Swaps in a Helical Minibinder against a Babesia CS Domain Protein

The target is a CS domain-containing protein from the parasite Babesia, and the sequence used may be only one domain of it. CS domains are best known from co-chaperones that work with Hsp90. The binder is a 94-residue minibinder that meets the target through two helices. Nothing here has been measured in a laboratory: the structures are computed, and each effect is called from a structure prediction model's own rating of the interface.

Target sequence: MDSTLKATYNGTTKYYWQQNYEGITVYVDIPSGLKKGDIHVDFAPNRLSIRVGKDAEVKGELNYTVDTSECTWIIADGKLEVYLTKAIKGEVWNCVIKGDGTLNELDKEEDKKLMLLERFQKEHPGFDFSGADINGMVPEPRTFMKDN

Starting binder sequence: SEEKREMKKAISNIFFPIVMAILYSFDEIREGIYAEYDRLIKEARERGDEEEEARLVEEQVERVRAASAVESPILSGLEPLYIMLMELADEIYQ

Co-folded model of the target and the binder:
């Protein structure tokens, strides 16, 4: 199950991303007139570098670690699609690149809950909490106070 | 039956907050590991120590996985009790 598509910036370059249990998908628009040779993507376990032509760059340290042997990219419908495979499945990313905009508090908590529960359900399928009172039963968060 | 549904709901309401507390607590532990290693990795990168940077990235992942390896048996230990109670509810309240 994919998260809501999010929009953010790396410097002046706008990009979109979403996540699921397995990974992150990053979308970067490709301006008309550019060729495949104008696109460069470099994967490292803790870094990503994307360049589309002369002006568009998404570069920096990743929020968390990826398995580079499983990372890839394609061009579809005038967009660059970059697939990042999480080294730790089910881990919730708050951003793609550290320093880029993070999720707001609502999206952060929703994504955290989704990923924690999805990981939990995959690993412990004998539990079924569909009938529980979720809103009233969440434990008091001794650390739900956020960095913002 | 309605009694069966109410009992199963009660069982779920007991276990859900316990499971969530465990999940969130270990998520905090993992976040702490990331934060400590992010600092060390940044320092190694700033001094140009590529070997130490790579080592720290790998160690960060190993430490995070170790936290998850502690979490998993705790949750697995609760699962049979939960299942037994749910099956007992089925047996009693047909």
């Amino acid at each position: 199950m994919d998260s809501t598509l999010k929009a953010t910036y790396n410097g002046t370059t706008k990009y979109y991303w979403q996540q699921n249990y397995e990974g992150i998908t990053v979308y970067v628009d490709i301006p008309s007139g550019l060729k495949k040779g104008d696109i460069h993507v470099d994967f490292a376990p803790n870094r990503l570098s994307i360049r589309v032509g002369k002006d568009a760059e998404v570069k920096g340290e990743l929020n968390y670690t990826v398995d580079t042997s499983e990372c890839t990219w394609i061009i579809a419908d005038g967009k660059l699609e970059v697939y990042l495979t999480k080294a730790i499945k089910g881990e919730v990313w708050n951003c793609v690149i550290k320093g880029d905009g993070t999720l707001n508090e609502l999206d952060k908590e929703e994504d955290k809950k989704l990923m924690l529960l999805e990981r939990f359900q995959k690993e412990h399928p004998g539990f079924d909490f569909s009938g529980a009172d979720i809103n009233g039963m969440v434990p008091e968060p001794r650390t739900f106070m956020k960095d913002n | 039956s309605e009694e069966k549904r109410e009992m199963k709901k009660a069982i779920s309401n007991i276990f859900f907050p316990i499971v969530m507390a465990i999940l969130y607590s270990f998520d905090e532990i993992r976040e702490g590991i990331y934060a400590e290693y992010d600092r060390l990795i940044k320092e190694a990168r700033e001094r140009g120590d590529e070997e130490e940077e790579a080592r720290l990235v790998e160690e960060q992942v190993e430490r995070v996985r170790a936290a998850s390896a502690v979490e998993s048996p705790i949750l697995s230990g609760l699962e049979p009790l939960y299942i037994m109670l749910m099956e007992l509810a089925d047996e009693i309240y047909q």

The target's site is built mostly from loops, with one helix alongside. Its centre is greasy, with Leu116, Phe120, Phe127, Phe129 and Ile134. Charged residues surround it: Asp133 at one end, Arg119 and Glu123 on the helix, and Arg47, Glu61, Glu91 and Lys98 towards the other end. In the starting design, helix 1 of the binder runs the length of this surface, and helix 2 adds contacts around His124, Gly126 and Ile88.

The first mutant carries one swap, lysine 9 to histidine, and is predicted to be harmless, leaving the start as the running best. Lys9, early in helix 1, forms a salt bridge with the target's Asp133. His9 only rests against that residue, and the binder's Asn13 loses one of its hydrogen bonds there. The salt bridge seems to carry little weight in the prediction, perhaps because it lies at the rim.

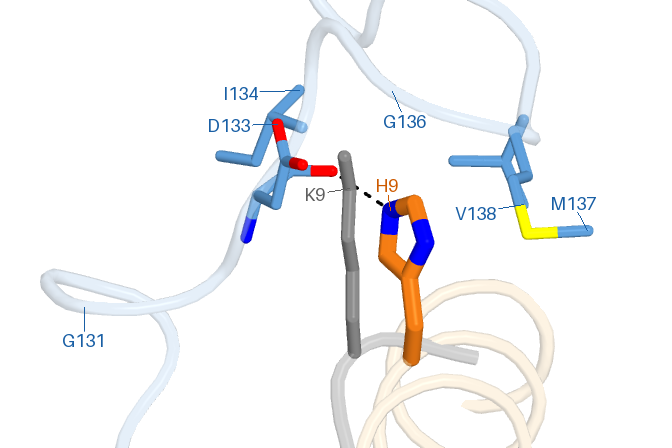
Close-up of lysine 9 to histidine, with the old side chain in gray, the new one in orange and target residues including Asp133, Ile134 and Val138 in blue. The close-ups each come from a single predicted structure, whose polar contacts are dashed; the text follows the consensus of the predictions, so the two can differ.

The next mutant combines tyrosine 34 to phenylalanine with arginine 65 to glutamate, and is predicted to be harmless; the running best stands. Tyr34, on helix 1, touches the target's Tyr64 and Glu91 and hydrogen-bonds to Glu91. Phe34 gives up that bond but adds contact with Ile88. On helix 2, Arg65 bonds to the backbone of Ala87 and lies against Ile88, whereas Glu65 merely grazes Ala87. Added greasy contact may offset the lost polar ones, though the pair cannot be separated.

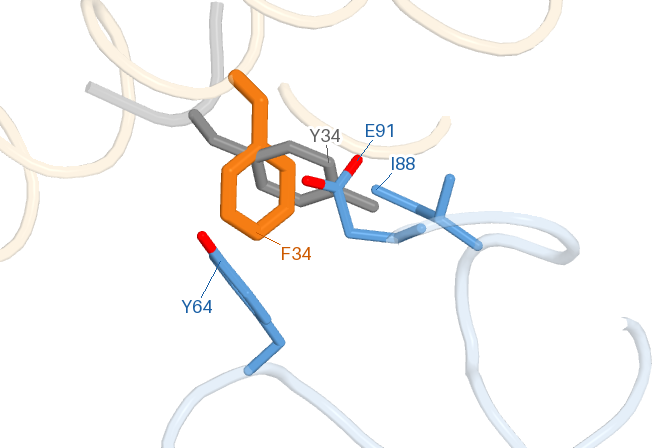
Close-up of tyrosine 34 to phenylalanine beside the target's Tyr64, Ile88 and Glu91.

Valine 19 to leucine and tyrosine 34 to valine come together in a mutant that is predicted to be harmful, so it is set aside. Leu19 keeps Val19's contacts with the target's Phe120, Phe127 and Phe129. Val34, by contrast, has no lasting contact where Tyr34 had several. Asn13 also loses its direct hold on the Asp133 side, keeping only a backbone bond. The short valine at 34 is the likelier cause, but the two swaps were not tested apart.

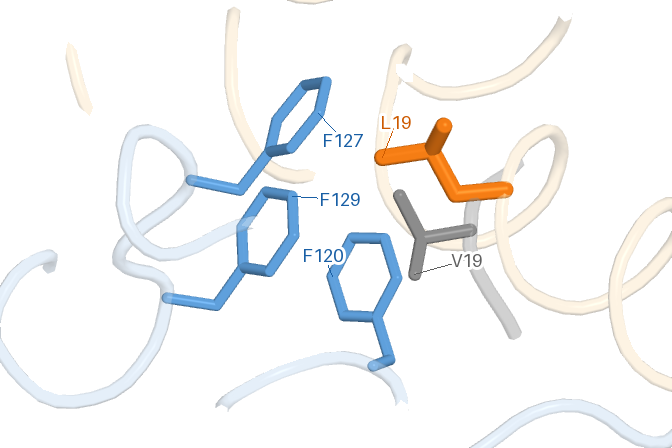
Close-up of valine 19 to leucine beside the target's Phe120, Phe127 and Phe129.

Lysine 9 to arginine is predicted to be harmless, and the running best does not change. The positive charge remains, yet Arg9 makes only glancing contact with the target's Gly131 and Asp133, and the salt bridge is gone. Like histidine before it, arginine suggests that this position tolerates a weaker grip on Asp133.

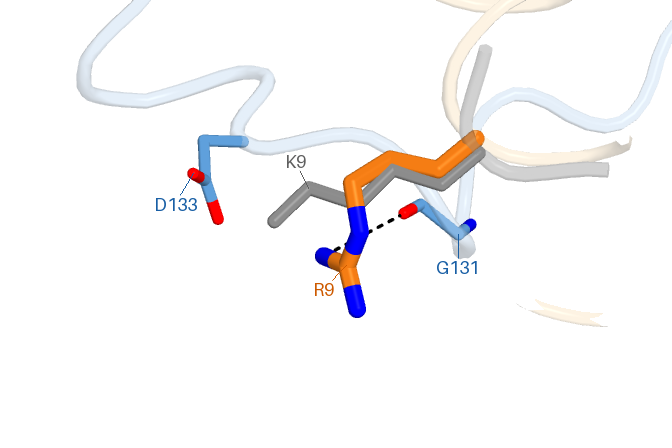
Close-up of lysine 9 to arginine beside the target's Gly131 and Asp133.

Glutamate 28 to leucine is also predicted to be harmless, with no change to the running best. Residue 28 lies midway along helix 1, and neither side chain holds any steady contact with the target. A greasy side chain that finds no partner would be expected to add little.

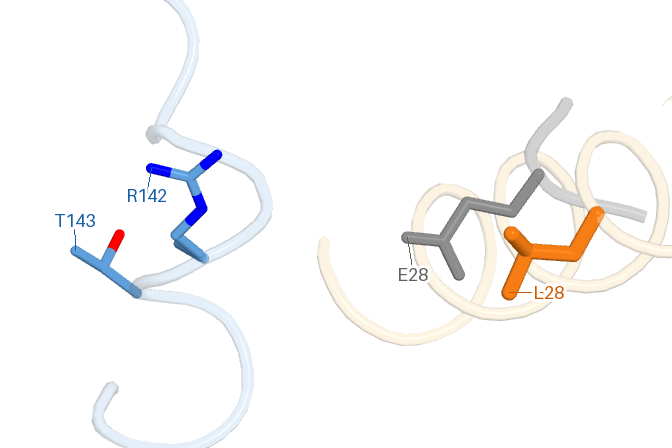
Close-up of glutamate 28 to leucine near the target's Arg142 and Thr143.

A mutant pairing tyrosine 24 to leucine with arginine 45 to glutamine is predicted to be harmless, and the running best is kept. Tyr24 lies against the target's Lys112 and Leu116, while Leu24 just brushes Leu116. Arg45, at the far end of helix 1, has a salt bridge with Glu61 but sits close to the like-charged Arg47; Gln45 hydrogen-bonds to Glu61 instead. A loss at 24 could be balanced by less repulsion at 45, but the pair leaves this open.

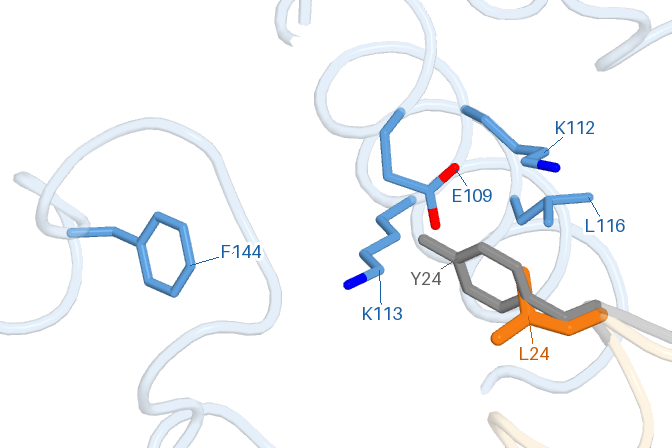
Close-up of tyrosine 24 to leucine near target residues including Lys112, Leu116 and Phe144.

Arginine 30 to aspartate and arginine 45 to alanine make up a mutant that is predicted to be harmless, and the running best stays. Arg30 sits near the target's Arg119, a like charge, and Asp30 makes no steady contact. Ala45 is too short to replace the salt bridge with Glu61. Contacts of Lys9, Ser12 and Asn13 around Asp133 also thin out. Since both arginines sat near positive charge, removing them may relieve about as much as it costs.

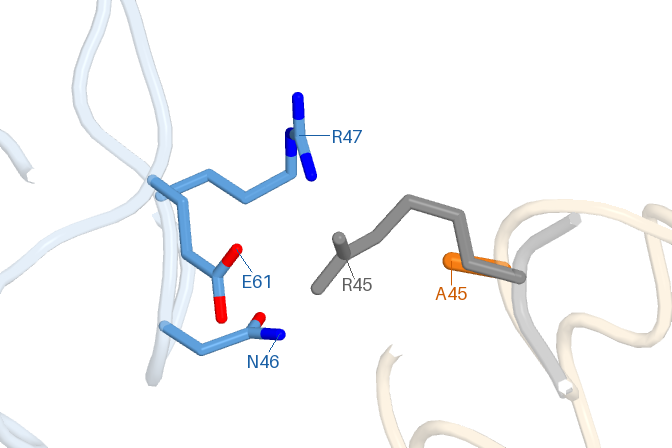
Close-up of arginine 45 to alanine near the target's Asn46, Arg47 and Glu61.

Serine 12 to glycine, together with phenylalanine 16 to histidine, is predicted to be harmful, and the mutant is dropped. Ser12 sits on the target's Ala132, a contact Gly12 loses. Phe16 covers Phe129, Ala132 and Ile134; His16 keeps Phe129 and Ile134 and reaches Val138. A more polar ring suits this greasy patch less well, which may explain the drop, although glycine could share the blame.

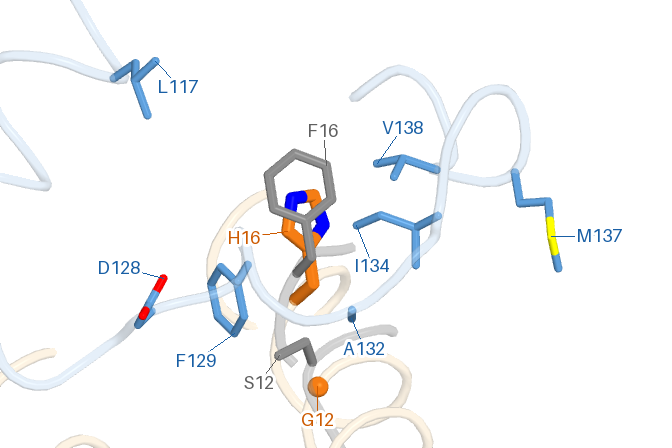
Close-up of serine 12 to glycine and phenylalanine 16 to histidine near target residues including Phe129, Ala132, Ile134 and Val138.

Glutamate 28 to histidine is predicted to be harmless, and the running best holds. His28, like Glu28, makes no steady contact. Elsewhere, Asn13 loses its contacts with the target's Asp133, while Asp27 gains one with Lys112 and Val61 one with Ile88. These distant shifts do not clearly explain the result.

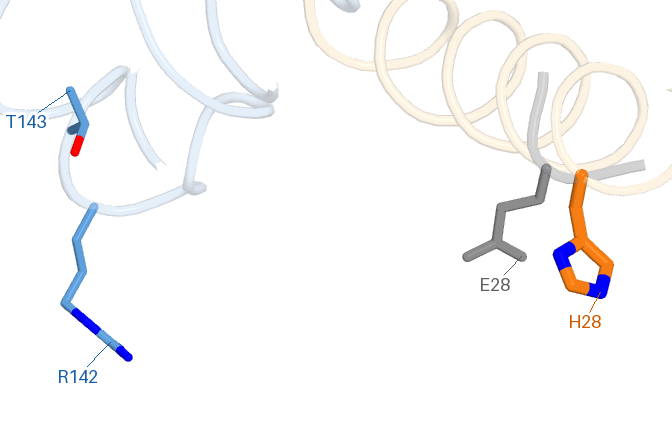
Close-up of glutamate 28 to histidine near the target's Arg142 and Thr143.

Glutamate 28 to glutamine and leucine 75 to alanine together are predicted to be harmful, and the running best is unchanged. Gln28 only skims the target's Pro141 and Met145. On helix 2, Leu75 touches Phe120 and His124, while the smaller Ala75 reaches only His124. As two other swaps at 28 were harmless, the lost greasy bulk at 75 is the likelier cause, though it was not tested alone.

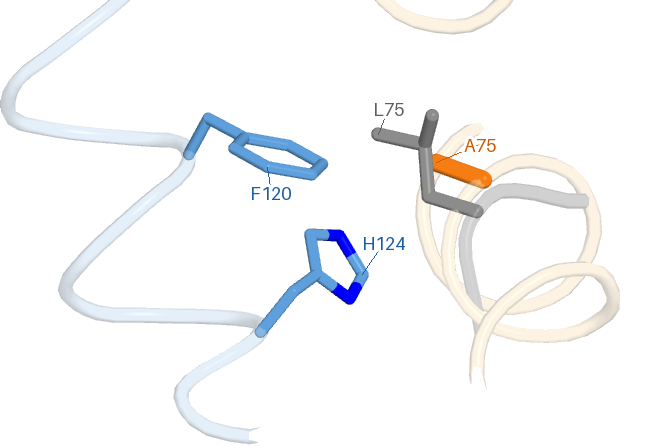
Close-up of leucine 75 to alanine beside the target's Phe120 and His124.

Leucine 23 to phenylalanine and serine 72 to phenylalanine form a mutant that is predicted to be helpful, and it becomes the running best. Leu23, on helix 1, sits on the target's Phe120; Phe23 turns to Leu116 and Arg119. Ser72, on helix 2, hardly meets His124, whereas Phe72 lies on both Glu123 and His124. Nearby, Tyr24 moves from Lys112 and Leu116 to Pro139. Two larger aromatic rings probably bury more of the target's helix, but their shares are unknown.

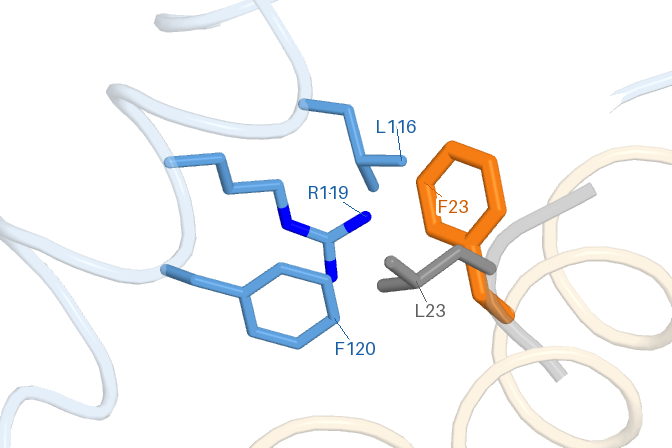
Close-up of leucine 23 to phenylalanine beside the target's Leu116, Arg119 and Phe120.

On this new background, phenylalanine 16 to lysine is predicted to be harmless, and the running best stays. Phe16 now covers the target's Phe129 and Ile134. Lys16 still lies along Phe129 and hydrogen-bonds to the backbone of Ile134. Its long carbon chain and new bond may together make up for the lost ring.

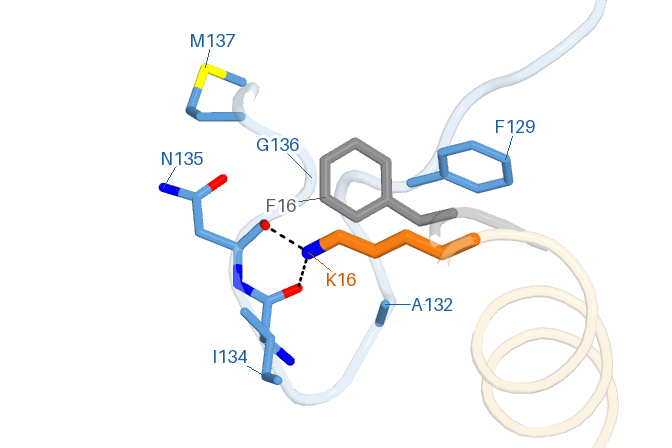
Close-up of phenylalanine 16 to lysine near target residues including Phe129, Ala132 and Ile134.

Arginine 45 to glutamine, now alone, is predicted to be helpful and is carried forward as the running best. Arg45 pairs with the target's Glu61 while crowding Arg47. Gln45 holds Glu61 through a hydrogen bond and carries no charge to repel Arg47, which is the likely benefit.

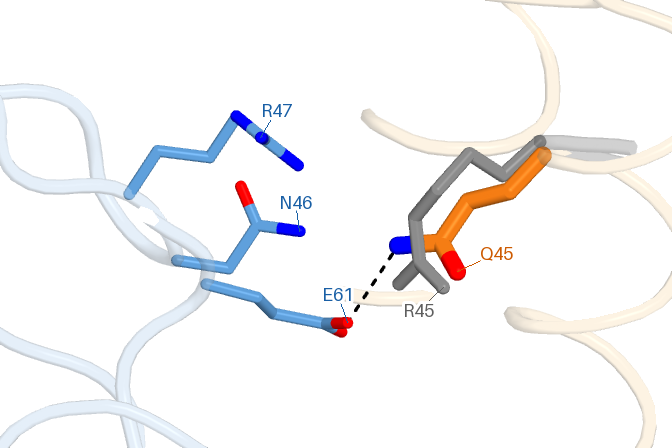
Close-up of arginine 45 to glutamine near the target's Asn46, Arg47 and Glu61.

Serine 76 to glutamine is predicted to be harmless, so the running best remains. On helix 2, Ser76 has only a slight contact with the target's His124 in this background, and Gln76 does no better. The extra length appears to find no new partner.

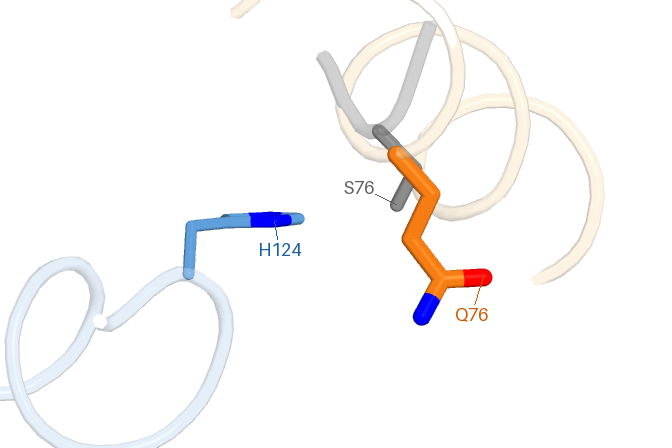
Close-up of serine 76 to glutamine beside the target's His124.

Valine 64 to lysine is predicted to be helpful, and the mutant becomes the running best. Val64, on helix 2, sits on the target's Ile88. Lys64 keeps that contact and adds a salt bridge with Glu91. Tyr34 lets go of Glu91, while Asp27 and Asp38 gain salt bridges with Arg119 and Lys98. A positive charge beside the acidic Glu91 is the simplest explanation.

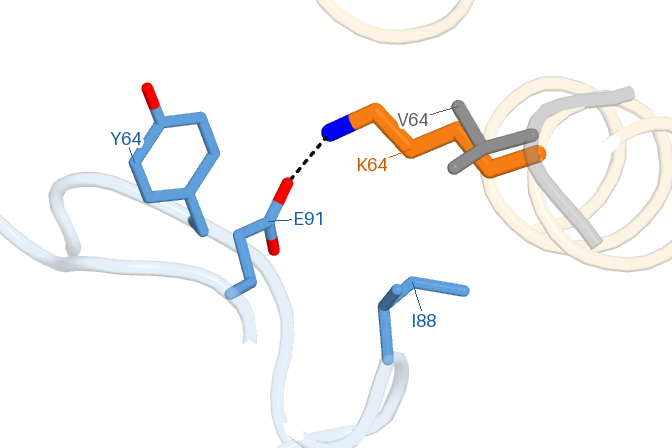
Close-up of valine 64 to lysine beside the target's Tyr64, Ile88 and Glu91.

Glutamate 31 to arginine is predicted to be harmless, and the running best is kept. Glu31, on helix 1, hydrogen-bonds to the target's Tyr64 but lies near Glu91, a like charge. Arg31 makes no steady contact. Losing the bond and losing the repulsion may roughly cancel.

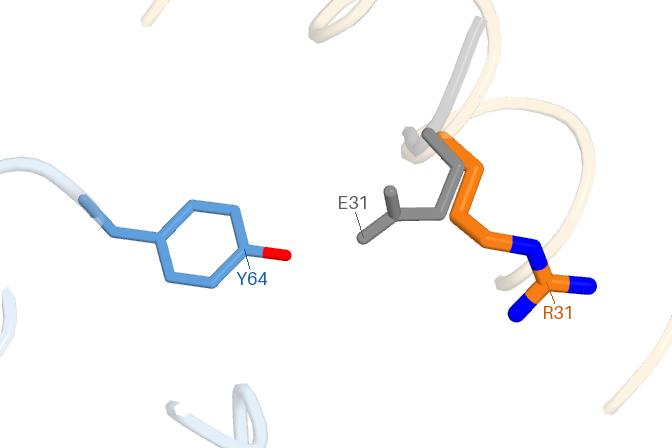
Close-up of glutamate 31 to arginine beside the target's Tyr64.

The best design overall is therefore the mutant that gained lysine 64, which also carries phenylalanine 23, phenylalanine 72 and glutamine 45. It is predicted to be far better than the start, with a confidently modelled interface.

Final binder sequence: SEEKREMKKAISNIFFPIVMAIFYSFDEIREGIYAEYDRLIKEAQERGDEEEEARLVEEQVERKRAASAVEFPILSGLEPLYIMLMELADEIYQ

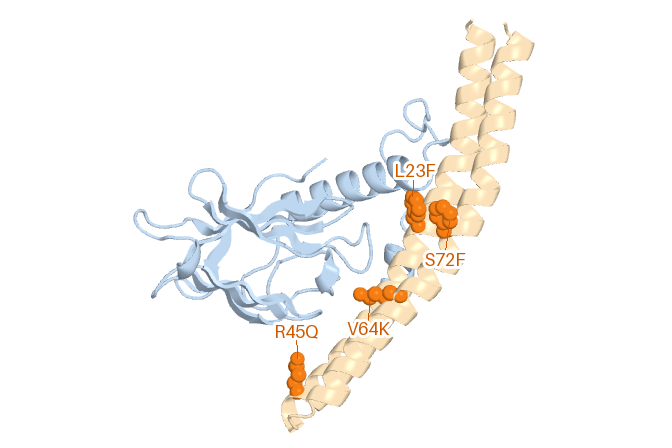
The whole final complex, with the target in pale blue, the binder in pale orange and the side chains that differ from the start as orange spheres.

What the predictions favor is a greasy, partly aromatic centre with well-matched charges around it. Binder positions 15, 16, 19 and 82 cover the target's Phe129. Of these, 19 was changed only in a pair, 15 and 82 never, and 16 accepts lysine, while histidine there came with a loss shared with glycine 12. Positions 23 and 72 appear to want large aromatic side chains against the target's helix, and 75 appears to want leucine's bulk; all three rest on paired swaps. Position 34 seems to need a ring, since phenylalanine was tolerated and valine came with a loss.

At the edges, charge matters most where it has a clear partner. Position 64 favors lysine, which reaches Glu91 without leaving Ile88. Position 45 favors a neutral side chain that can still hold Glu61, as glutamine does and alanine does not. Positions 9, 28, 31 and 76 tolerate the changes tried, so they offer room for other needs. The things to avoid are small side chains where the target offers a greasy surface, and positive charge crowded against Arg47. Whether any of these designs binds remains to be tested.